Tuning a nanobody against a PqqD family protein

The target is a PqqD family protein, or possibly one domain of it: MVSDPATIYPIRSEHVTWKALDGESVLLHLETGVYFSLNETGTAAWELFDGATPLAAVGEAICARFNVSAEQVRQDLFELTQTLQEEGLVEIHEDPATPPGTDRS

The starting binder is a nanobody of 122 residues: QVQLQESGGGLVQPGGSLRLSCAASGFTSSIASMSWVRQAPGEGREWVSSISVKSGKTYYDDSVKGRFTIARDNVKNTLYLLMDSLKSDDTAVYYCTTSTETPSGMSRFDVWGQGTQVTVSS

In silico complex, binder last:
């Protein structure tokens, strides 16, 4: 059984550096030295993986921005998130986090 | 299966210029982007520049912007890096690498050439 997307909060690993390339992105895992790229939809999701946005809300944003079906986004986003976690690019938390360097005061 | 072959490296004085080439052969229709990545002795790999195959858009690390130009010959599937105003900090092995188009929206840079040495020394 997969976790409920409303209860999980992906966060980009602090061991990854990345650059936005006009809607796409290049990622480098600093510990493994492996490079990755994300297409437009993957990059949009990646930018929202701040630990404070549940996966369900990420899916809603992708669906609205790219005019794709909710079922397709749910499937693709789950697969993408799982693959990113397996490569050590994101962590999955069950509570919202306050990312380092983010200040609301 | 894609194969990459770099050439054009060498010894050059500071302020000099070089043109690197990377010939791509094999099953090249799956290539989504082509990139240059460099590695100085004792250092990690450093991304330098990329070009998108479909859009032709180019991207540069800040350390090389304005000095290096990436270009691709669409007919020959050859990637170039035109390097001007070279500095000692540019001394490295320069690798050509490709990312492949996948349905998942994430790609790994899995195909690498053997590298070509650039040495900037007075």
């Amino acid at each position: 059984m997969v976790s409920d997307p409303a209860t999980i909060y992906p966060i980009r690993s602090e061991h990854v550096t990345w650059k936005a390339l006009d809607g796409e992105s290049v990622l480098l895992h600093l510990e493994t030295g492996v490079y990755f790229s994300l297409n437009e939809t993957g990059t949009a999701a990646w930018e929202l993986f701040d630990g404070a946005t549940p996966l369900a809300a990420v899916g809603e944003a992708i669906c609205a921005r790219f005019n794709v079906s909710a079922e397709q986004v749910r499937q693709d986003l789950f697969e993408l998130t799982q693959t990113l976690q397996e490569e050590g690019l994101v962590e999955i938390h069950e509570d919202p986090a306050t990312p380092p360097g983010t200040d609301r005061s | 299966q894609v194969q990459l072959q770099e050439s054009g490296g060498g010894l050059v004085q500071p302020g000099g210029s070089l043109r690197l080439s990377c010939a791509a052969s094999g099953f090249t229709s799956s290539i989504a982007s082509m990139s240059w990545v460099r590695q100085a002795p004792g250092e990690g790999r450093e991304w330098v520049s990329s070009i998108s195959v479909k859009s032709g858009k180019t991207y540069y690390d800040d350390s090389v912007k304005g000095r290096f130009t990436i270009a691709r010959d669409n007919v020959k599937n050859t990637l170039y890096l035109l390097m001007d105003s070279l500095k000692s900090d540019d001394t490295a092995v320069y690798y050509c690498t490709t990312s492949t188009e996948t349905p998942s929206g994430m790609s790994r840079f899995d195909v690498w050439g053997q590298g070509t040495q650039v040495t900037v020394s007075s």

Residues are numbered sequentially along each chain, not by an antibody scheme. The site centers on a target strand running from G33 to L38, followed by N39 in a loop. To one side, helical residues including L80, T83 and L84 form a largely hydrophobic patch with F36 and L38. To the other lie L21 and the charged K19, D22 and E24.

The nanobody lays its CDR3 loop along this strand, with G105, S107 and F109 making backbone hydrogen bonds to target N39, S37 and Y35. Its framework gathers around target Y35, while CDR2 reaches L21 and D22. All structures and binding outcomes here are computed, and none has been measured. Each trial changes the binder and is compared with the baseline, the best design up to that point.

Does the S107H and R108Y variant outperform the baseline? No, it is predicted to underperform badly. In the baseline, S107 pairs with the backbone of target S37 and R108 rests against target V34 and F36. The variant cannot be placed reliably, so its contacts are unknown and neither change can be singled out.

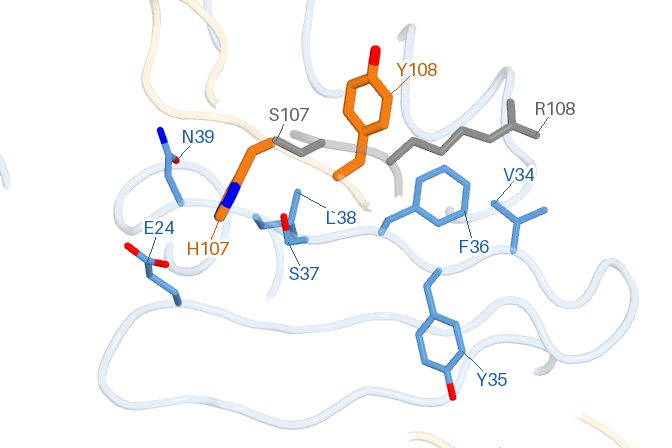
S107H and R108Y laid onto the earlier pose near target V34, F36 and S37, with old side chains in gray, new ones in orange and target residues in blue. Here and below, any dashes link polar atoms that lie close in one sampled model; only those that persist from model to model count as bonds in the text.

Does M106L with R108Y improve binding, or is the pair a liability? Neither: it is predicted to be about neutral, and the baseline stays. Leucine keeps methionine's contacts with target F36, L38 and L84, trading T83 for L89. Tyrosine holds on to target F36 but loses V34. Both changes could be harmless, or their effects could cancel.

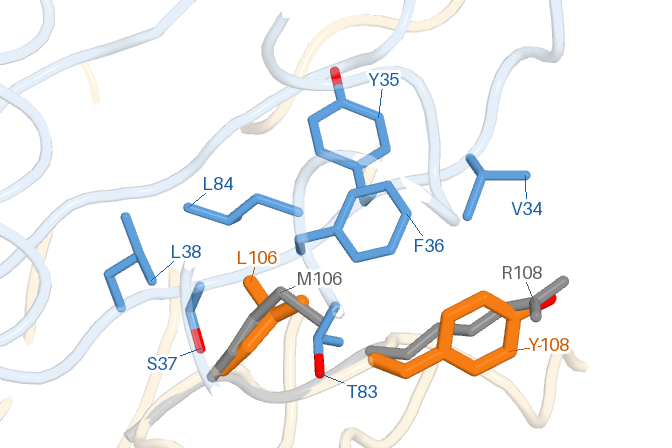
M106L and R108Y beside target V34, F36, L38, T83 and L84.

Is S104L likely to strengthen binding? No, it is expected to weaken it. Serine only grazes target E79 and L80, and the leucine variant has no dependable modelled position. The larger side chain may be hard to fit beside the helix.

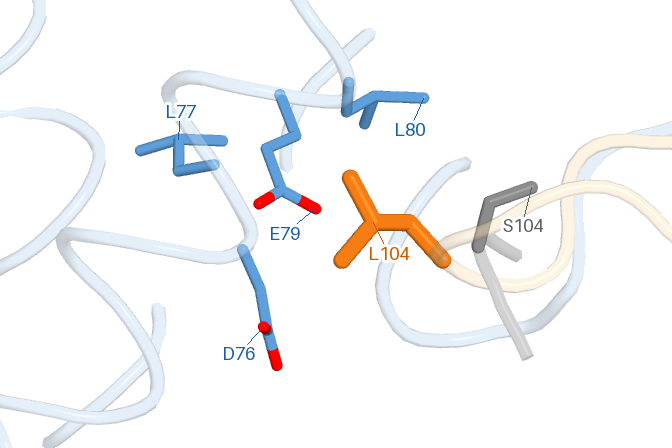
S104L near target D76, L77, E79 and L80.

Would S107V be a gain or a loss? A large predicted loss. Serine bonds to target S37 through its backbone, which valine could do in principle, yet the variant's placement becomes uncertain. Valine branches close to the main chain and might crowd the pairing.

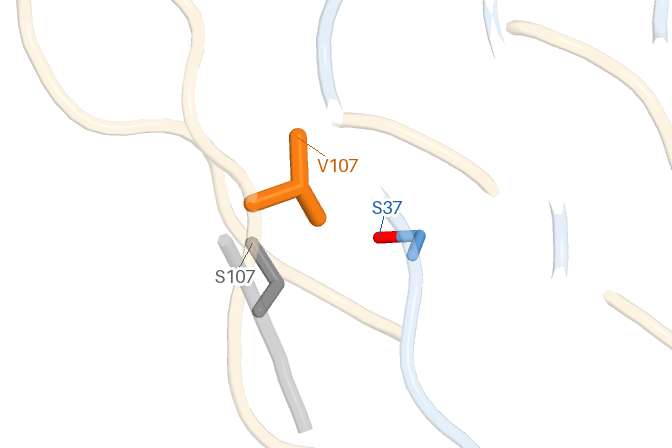
S107V laid onto the earlier pose beside target S37.

True or false: S104T with S107T strengthens binding. False, predicted binding gets much weaker. S104 brushes the target helix and S107 pairs with target S37, but there is no trustworthy structure to show what the threonines do. The earlier losses cast suspicion on position 107, though this trial cannot separate the two.

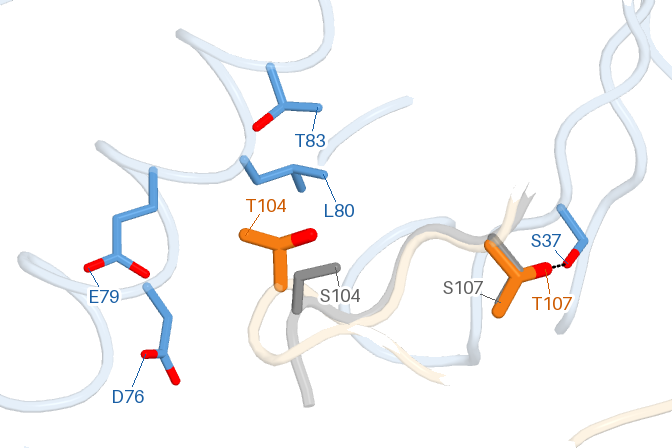
S104T and S107T with target S37, E79, L80 and T83.

Does M106L alone outperform the baseline? Yes, by a wide predicted margin, and it becomes the new baseline. Leucine retains methionine's contacts with target F36, L38, T83 and L84 and adds L89. A compact, less flexible hydrophobic side chain plausibly fits this patch better. Since the same change was neutral alongside R108Y, that tyrosine appears to have cancelled the benefit.

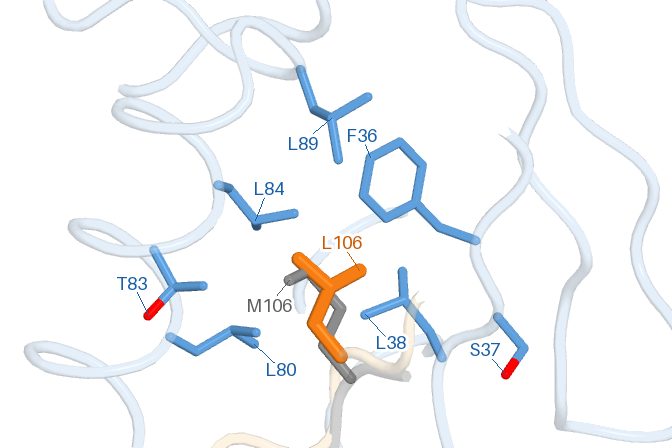
M106L among target F36, L38, T83, L84 and L89.

Does L106T improve binding, or is it a liability? It is a severe liability in the prediction. Where leucine nestles among target F36, L38, L84 and L89, the threonine variant yields no convincing arrangement. Threonine is probably too short and polar for these greasy neighbors.

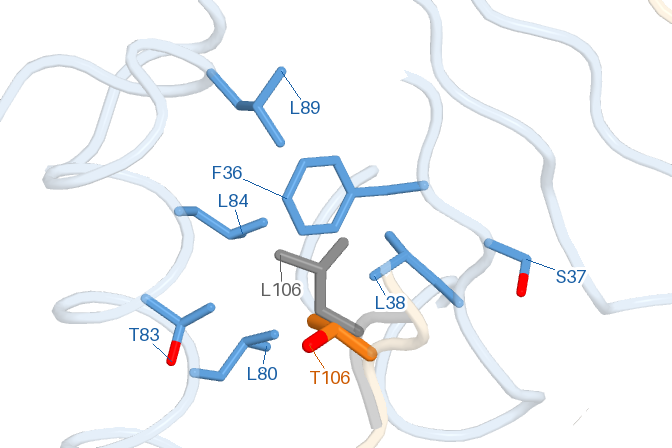
L106T among target F36, L38, L84 and L89.

Is S104R with G105P likely to strengthen binding? No, modelled binding weakens. Arginine swaps serine's faint contact with target L80 and T83 for an equally faint one with N39. Proline keeps the backbone bond to target N39 and adds packing against L80. Elsewhere, binder K57 gains contact with target D22, but binder R45, W47 and L106 lose contacts with Y35, V26 and T83, respectively. Those scattered losses may outweigh the additions.

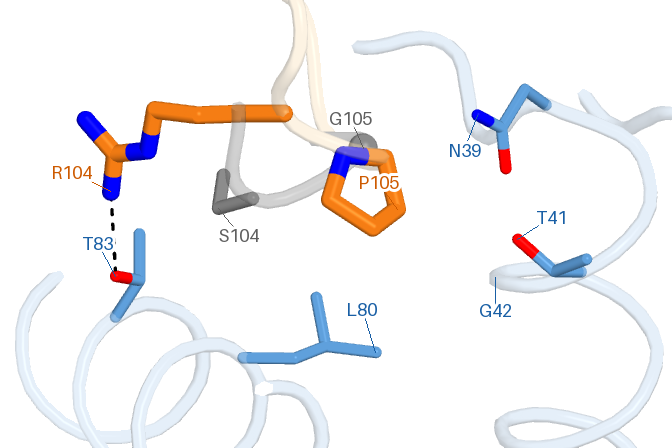
S104R and G105P near target N39, L80 and T83.

Would S52R with S104T be a gain or a loss? A predicted gain, and both changes carry forward. In CDR2, S52 has no lasting contact, whereas arginine reaches target E24 to form a salt bridge. Threonine turns a glancing touch on the helix into packing against target E79 and L80. Binder W47 loses contact with target K19 along the way. Either change, or both, could account for the improvement.

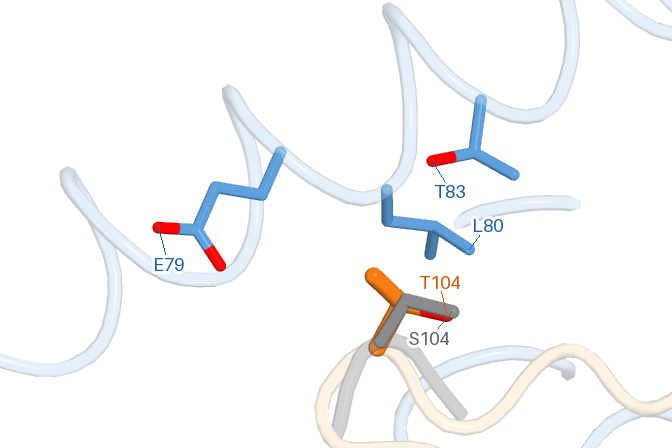
S104T beside target E79, L80 and T83.

True or false: T104F strengthens binding. False, computed binding falls sharply. Threonine sits against target E79 and L80, while phenylalanine spreads across T41, G42, A45, D76, L77 and L80. It also takes over the backbone bond to target N39 from binder G105. Binder L106 trades target L89 for L80, and F109 loses target F36. The ring seems to win its contacts by pulling the loop out of position.

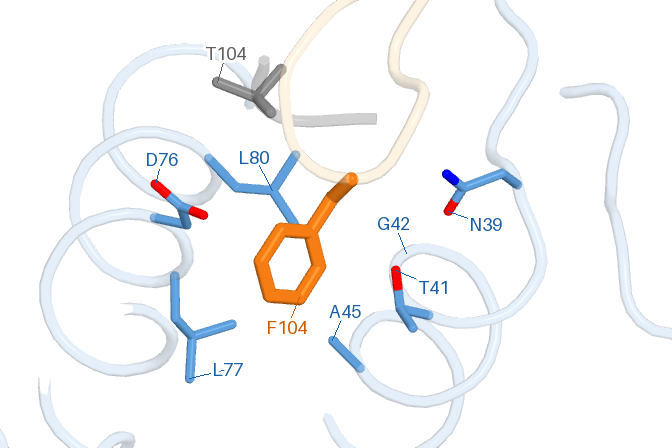
T104F near target N39, T41, G42, A45, D76, L77 and L80, with the old binder laid onto the new pose.

Does the A32Y and T102S variant outperform the baseline? Yes, it is predicted to bind better, and both changes join the baseline. In CDR1, tyrosine hydrogen-bonds to target E24, where alanine had no stable contact. Position 102 has no consistent partner before or after, and binder L106 loses target T83. The new bond is the more visible explanation, but the changes are not tested separately.

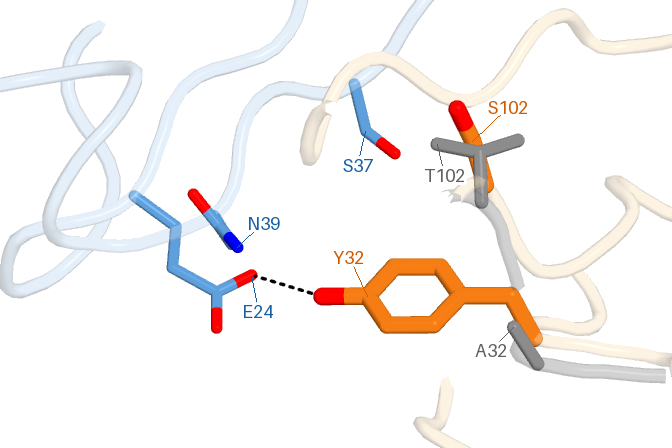
A32Y and T102S with target E24, S37 and N39.

Does K57N with L106I improve binding, or is the pair a liability? It is a major predicted liability. Asparagine gives up lysine's salt bridge to target D22. Isoleucine keeps target F36, L38 and L84 but touches L80 and T83 in place of L89. The lost charge pair and the different branching could each contribute.

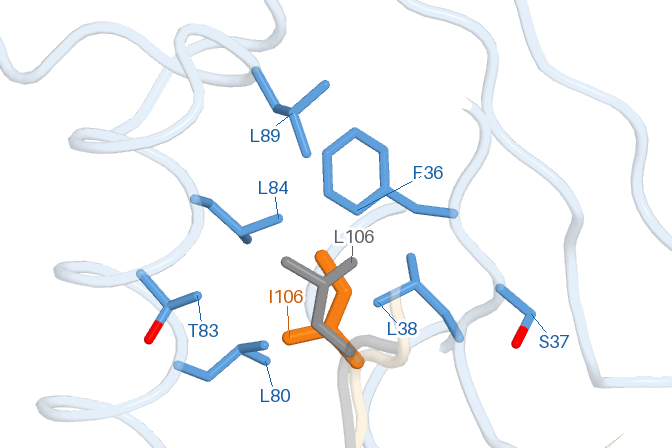
L106I among target F36, L38, L80, T83, L84 and L89.

Is Y32R with R52S likely to strengthen binding? No, the prediction is weaker binding. The salt bridge to target E24 moves from position 52 to 32, replacing the tyrosine's hydrogen bond, and S52 is left without a partner. R32 also touches target N39, and binder W47 regains target K19. Even so, E24 seems better served by tyrosine and arginine together.

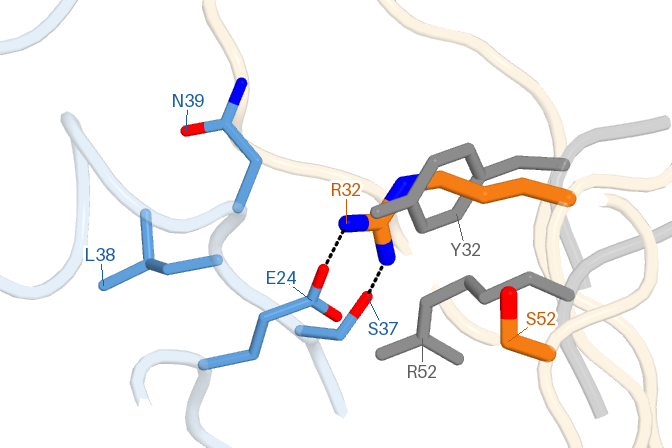
Y32R and R52S near target E24 and N39.

Would K57V with L106K be a gain or a loss? A heavy loss, as modelled, with no reliable placement of the variant. Valine cannot form K57's salt bridge to target D22, and lysine brings a charge to where L106 meets target F36, L38, L84 and L89. Either could be costly.

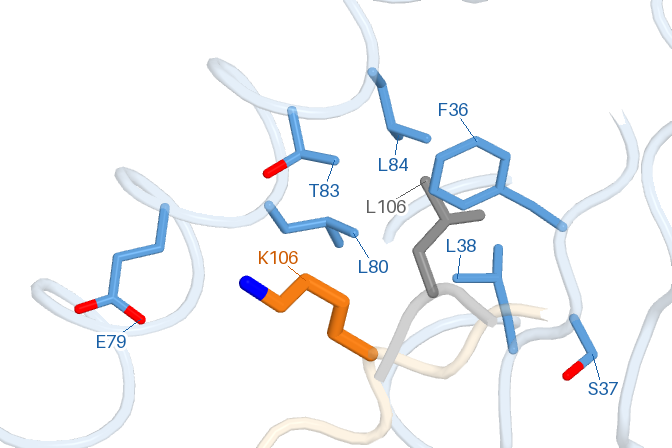
L106K near target F36, L38, L80 and L84.

True or false: S107T on its own strengthens binding. False, it is predicted to weaken it. Threonine preserves the backbone bond to target S37 and adds another hydrogen bond to that residue, while binder R108 gains a salt bridge to target E87. These contacts do not explain the decline, although it agrees with the other trials that replace S107.

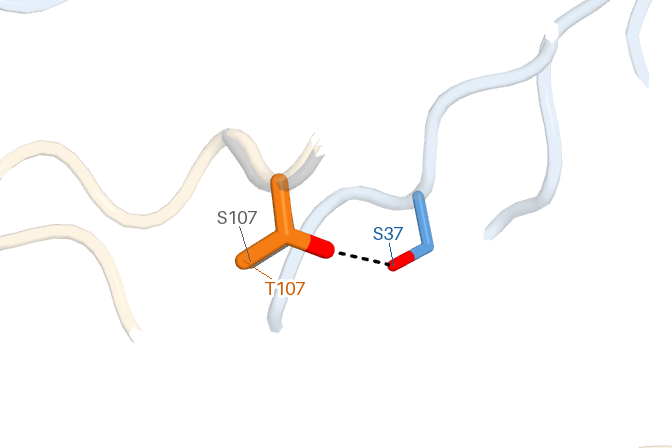
S107T beside target S37.

Does the L106I and F109M variant outperform the baseline? No, its computed binding is far poorer. Isoleucine again exchanges target L89 for L80 and T83. Methionine keeps the backbone bond and packing with target Y35 but loses F36, so an aromatic contact disappears. Binder R108 gains the bridge to target E87, which apparently cannot make up for the altered hydrophobic fit.

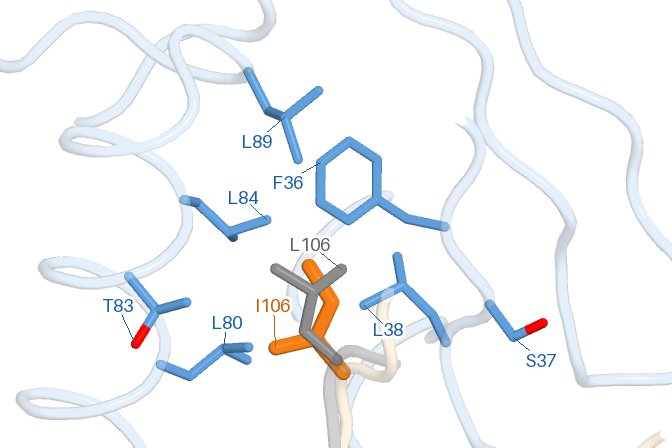
L106I with target F36, L38, L80, T83, L84 and L89.

Does T104A with G105F improve binding, or is the pair a liability? It is predicted to be a serious liability. Alanine loses threonine's hold on target E79 and L80. Phenylalanine keeps glycine's backbone bond to target N39 and presses against N39, T41, G42, D76 and L80. The missing threonine may matter, or the loop may need glycine's flexibility.

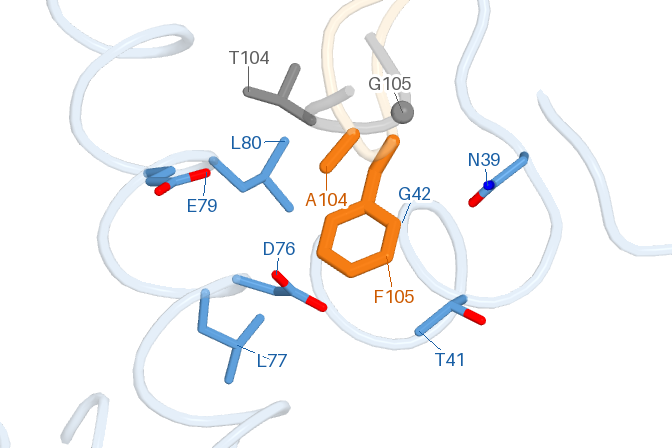
T104A and G105F near target N39, T41, G42, D76, E79 and L80.

Is R52S with S99E likely to strengthen binding? No, it is expected to weaken it. Serine forfeits the salt bridge to target E24. Glutamate turns a light touch on target S37 into a hydrogen bond, and binder R108 picks up target E87. Both trials that remove R52 fare worse, which suggests that its bridge matters, though each includes a second change.

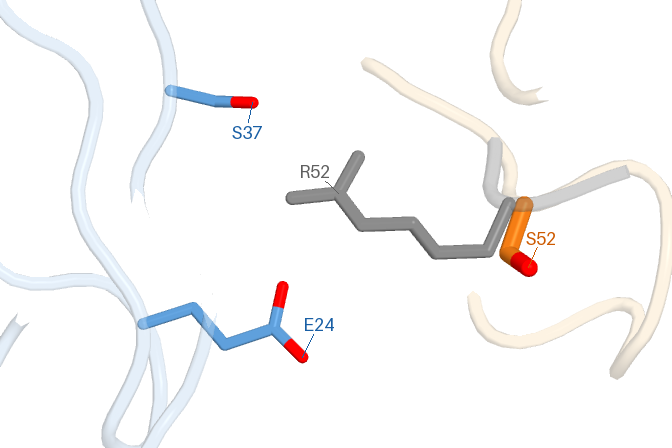
R52S with target E24 and S37.

The best design overall carries A32Y, S52R, T102S, S104T and M106L. It is predicted to bind far better than the start, and its interface is modelled with confidence.

Its sequence is: QVQLQESGGGLVQPGGSLRLSCAASGFTSSIYSMSWVRQAPGEGREWVSSIRVKSGKTYYDDSVKGRFTIARDNVKNTLYLLMDSLKSDDTAVYYCTTSTESPTGLSRFDVWGQGTQVTVSS

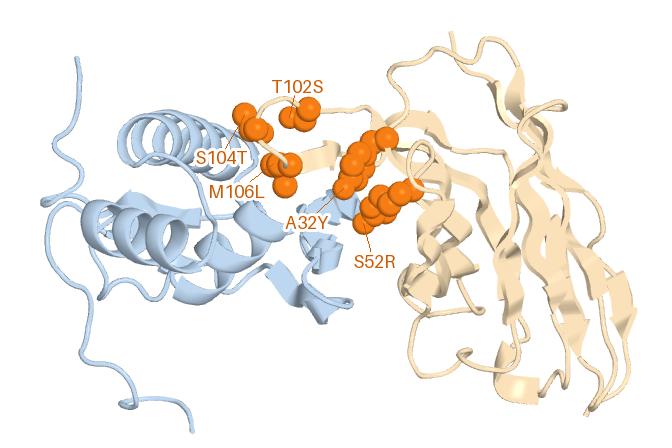
The whole final complex, with the target in pale blue, the binder in pale orange and side chains that differ from the start as orange spheres.

What does this target want from a binder? The predictions favor a CDR3 that follows the target strand, with G105, S107 and F109 bonded backbone to backbone with target N39, S37 and Y35. The clearest side-chain preferences are leucine at 106, seated among target F36, L38, L84 and L89, and a small serine at 107. Arginine is preferred to tyrosine at 108, against target V34 and F36. Paired changes give more tentative support to threonine at 104 beside the helix, glycine at 105 and an aromatic ring at 109.

Around that loop, the favored design keeps framework W47 and W112 against target Y35 and meets the target's charges with suitable partners: binder R52, Y32 and Y59 at E24, K57 at D22, and D61 at K19. The framework contacts and Y59 are never varied, so their importance is inferred from the structure alone.

The predictions argue against bulky side chains at 104 or 105, larger ones at 107, and polar, charged or differently branched ones at 106. Variants that give up the salt bridges from R52 or K57 also fare worse. Extra contacts alone are a poor guide here, since several variants add them and still lose predicted binding strength.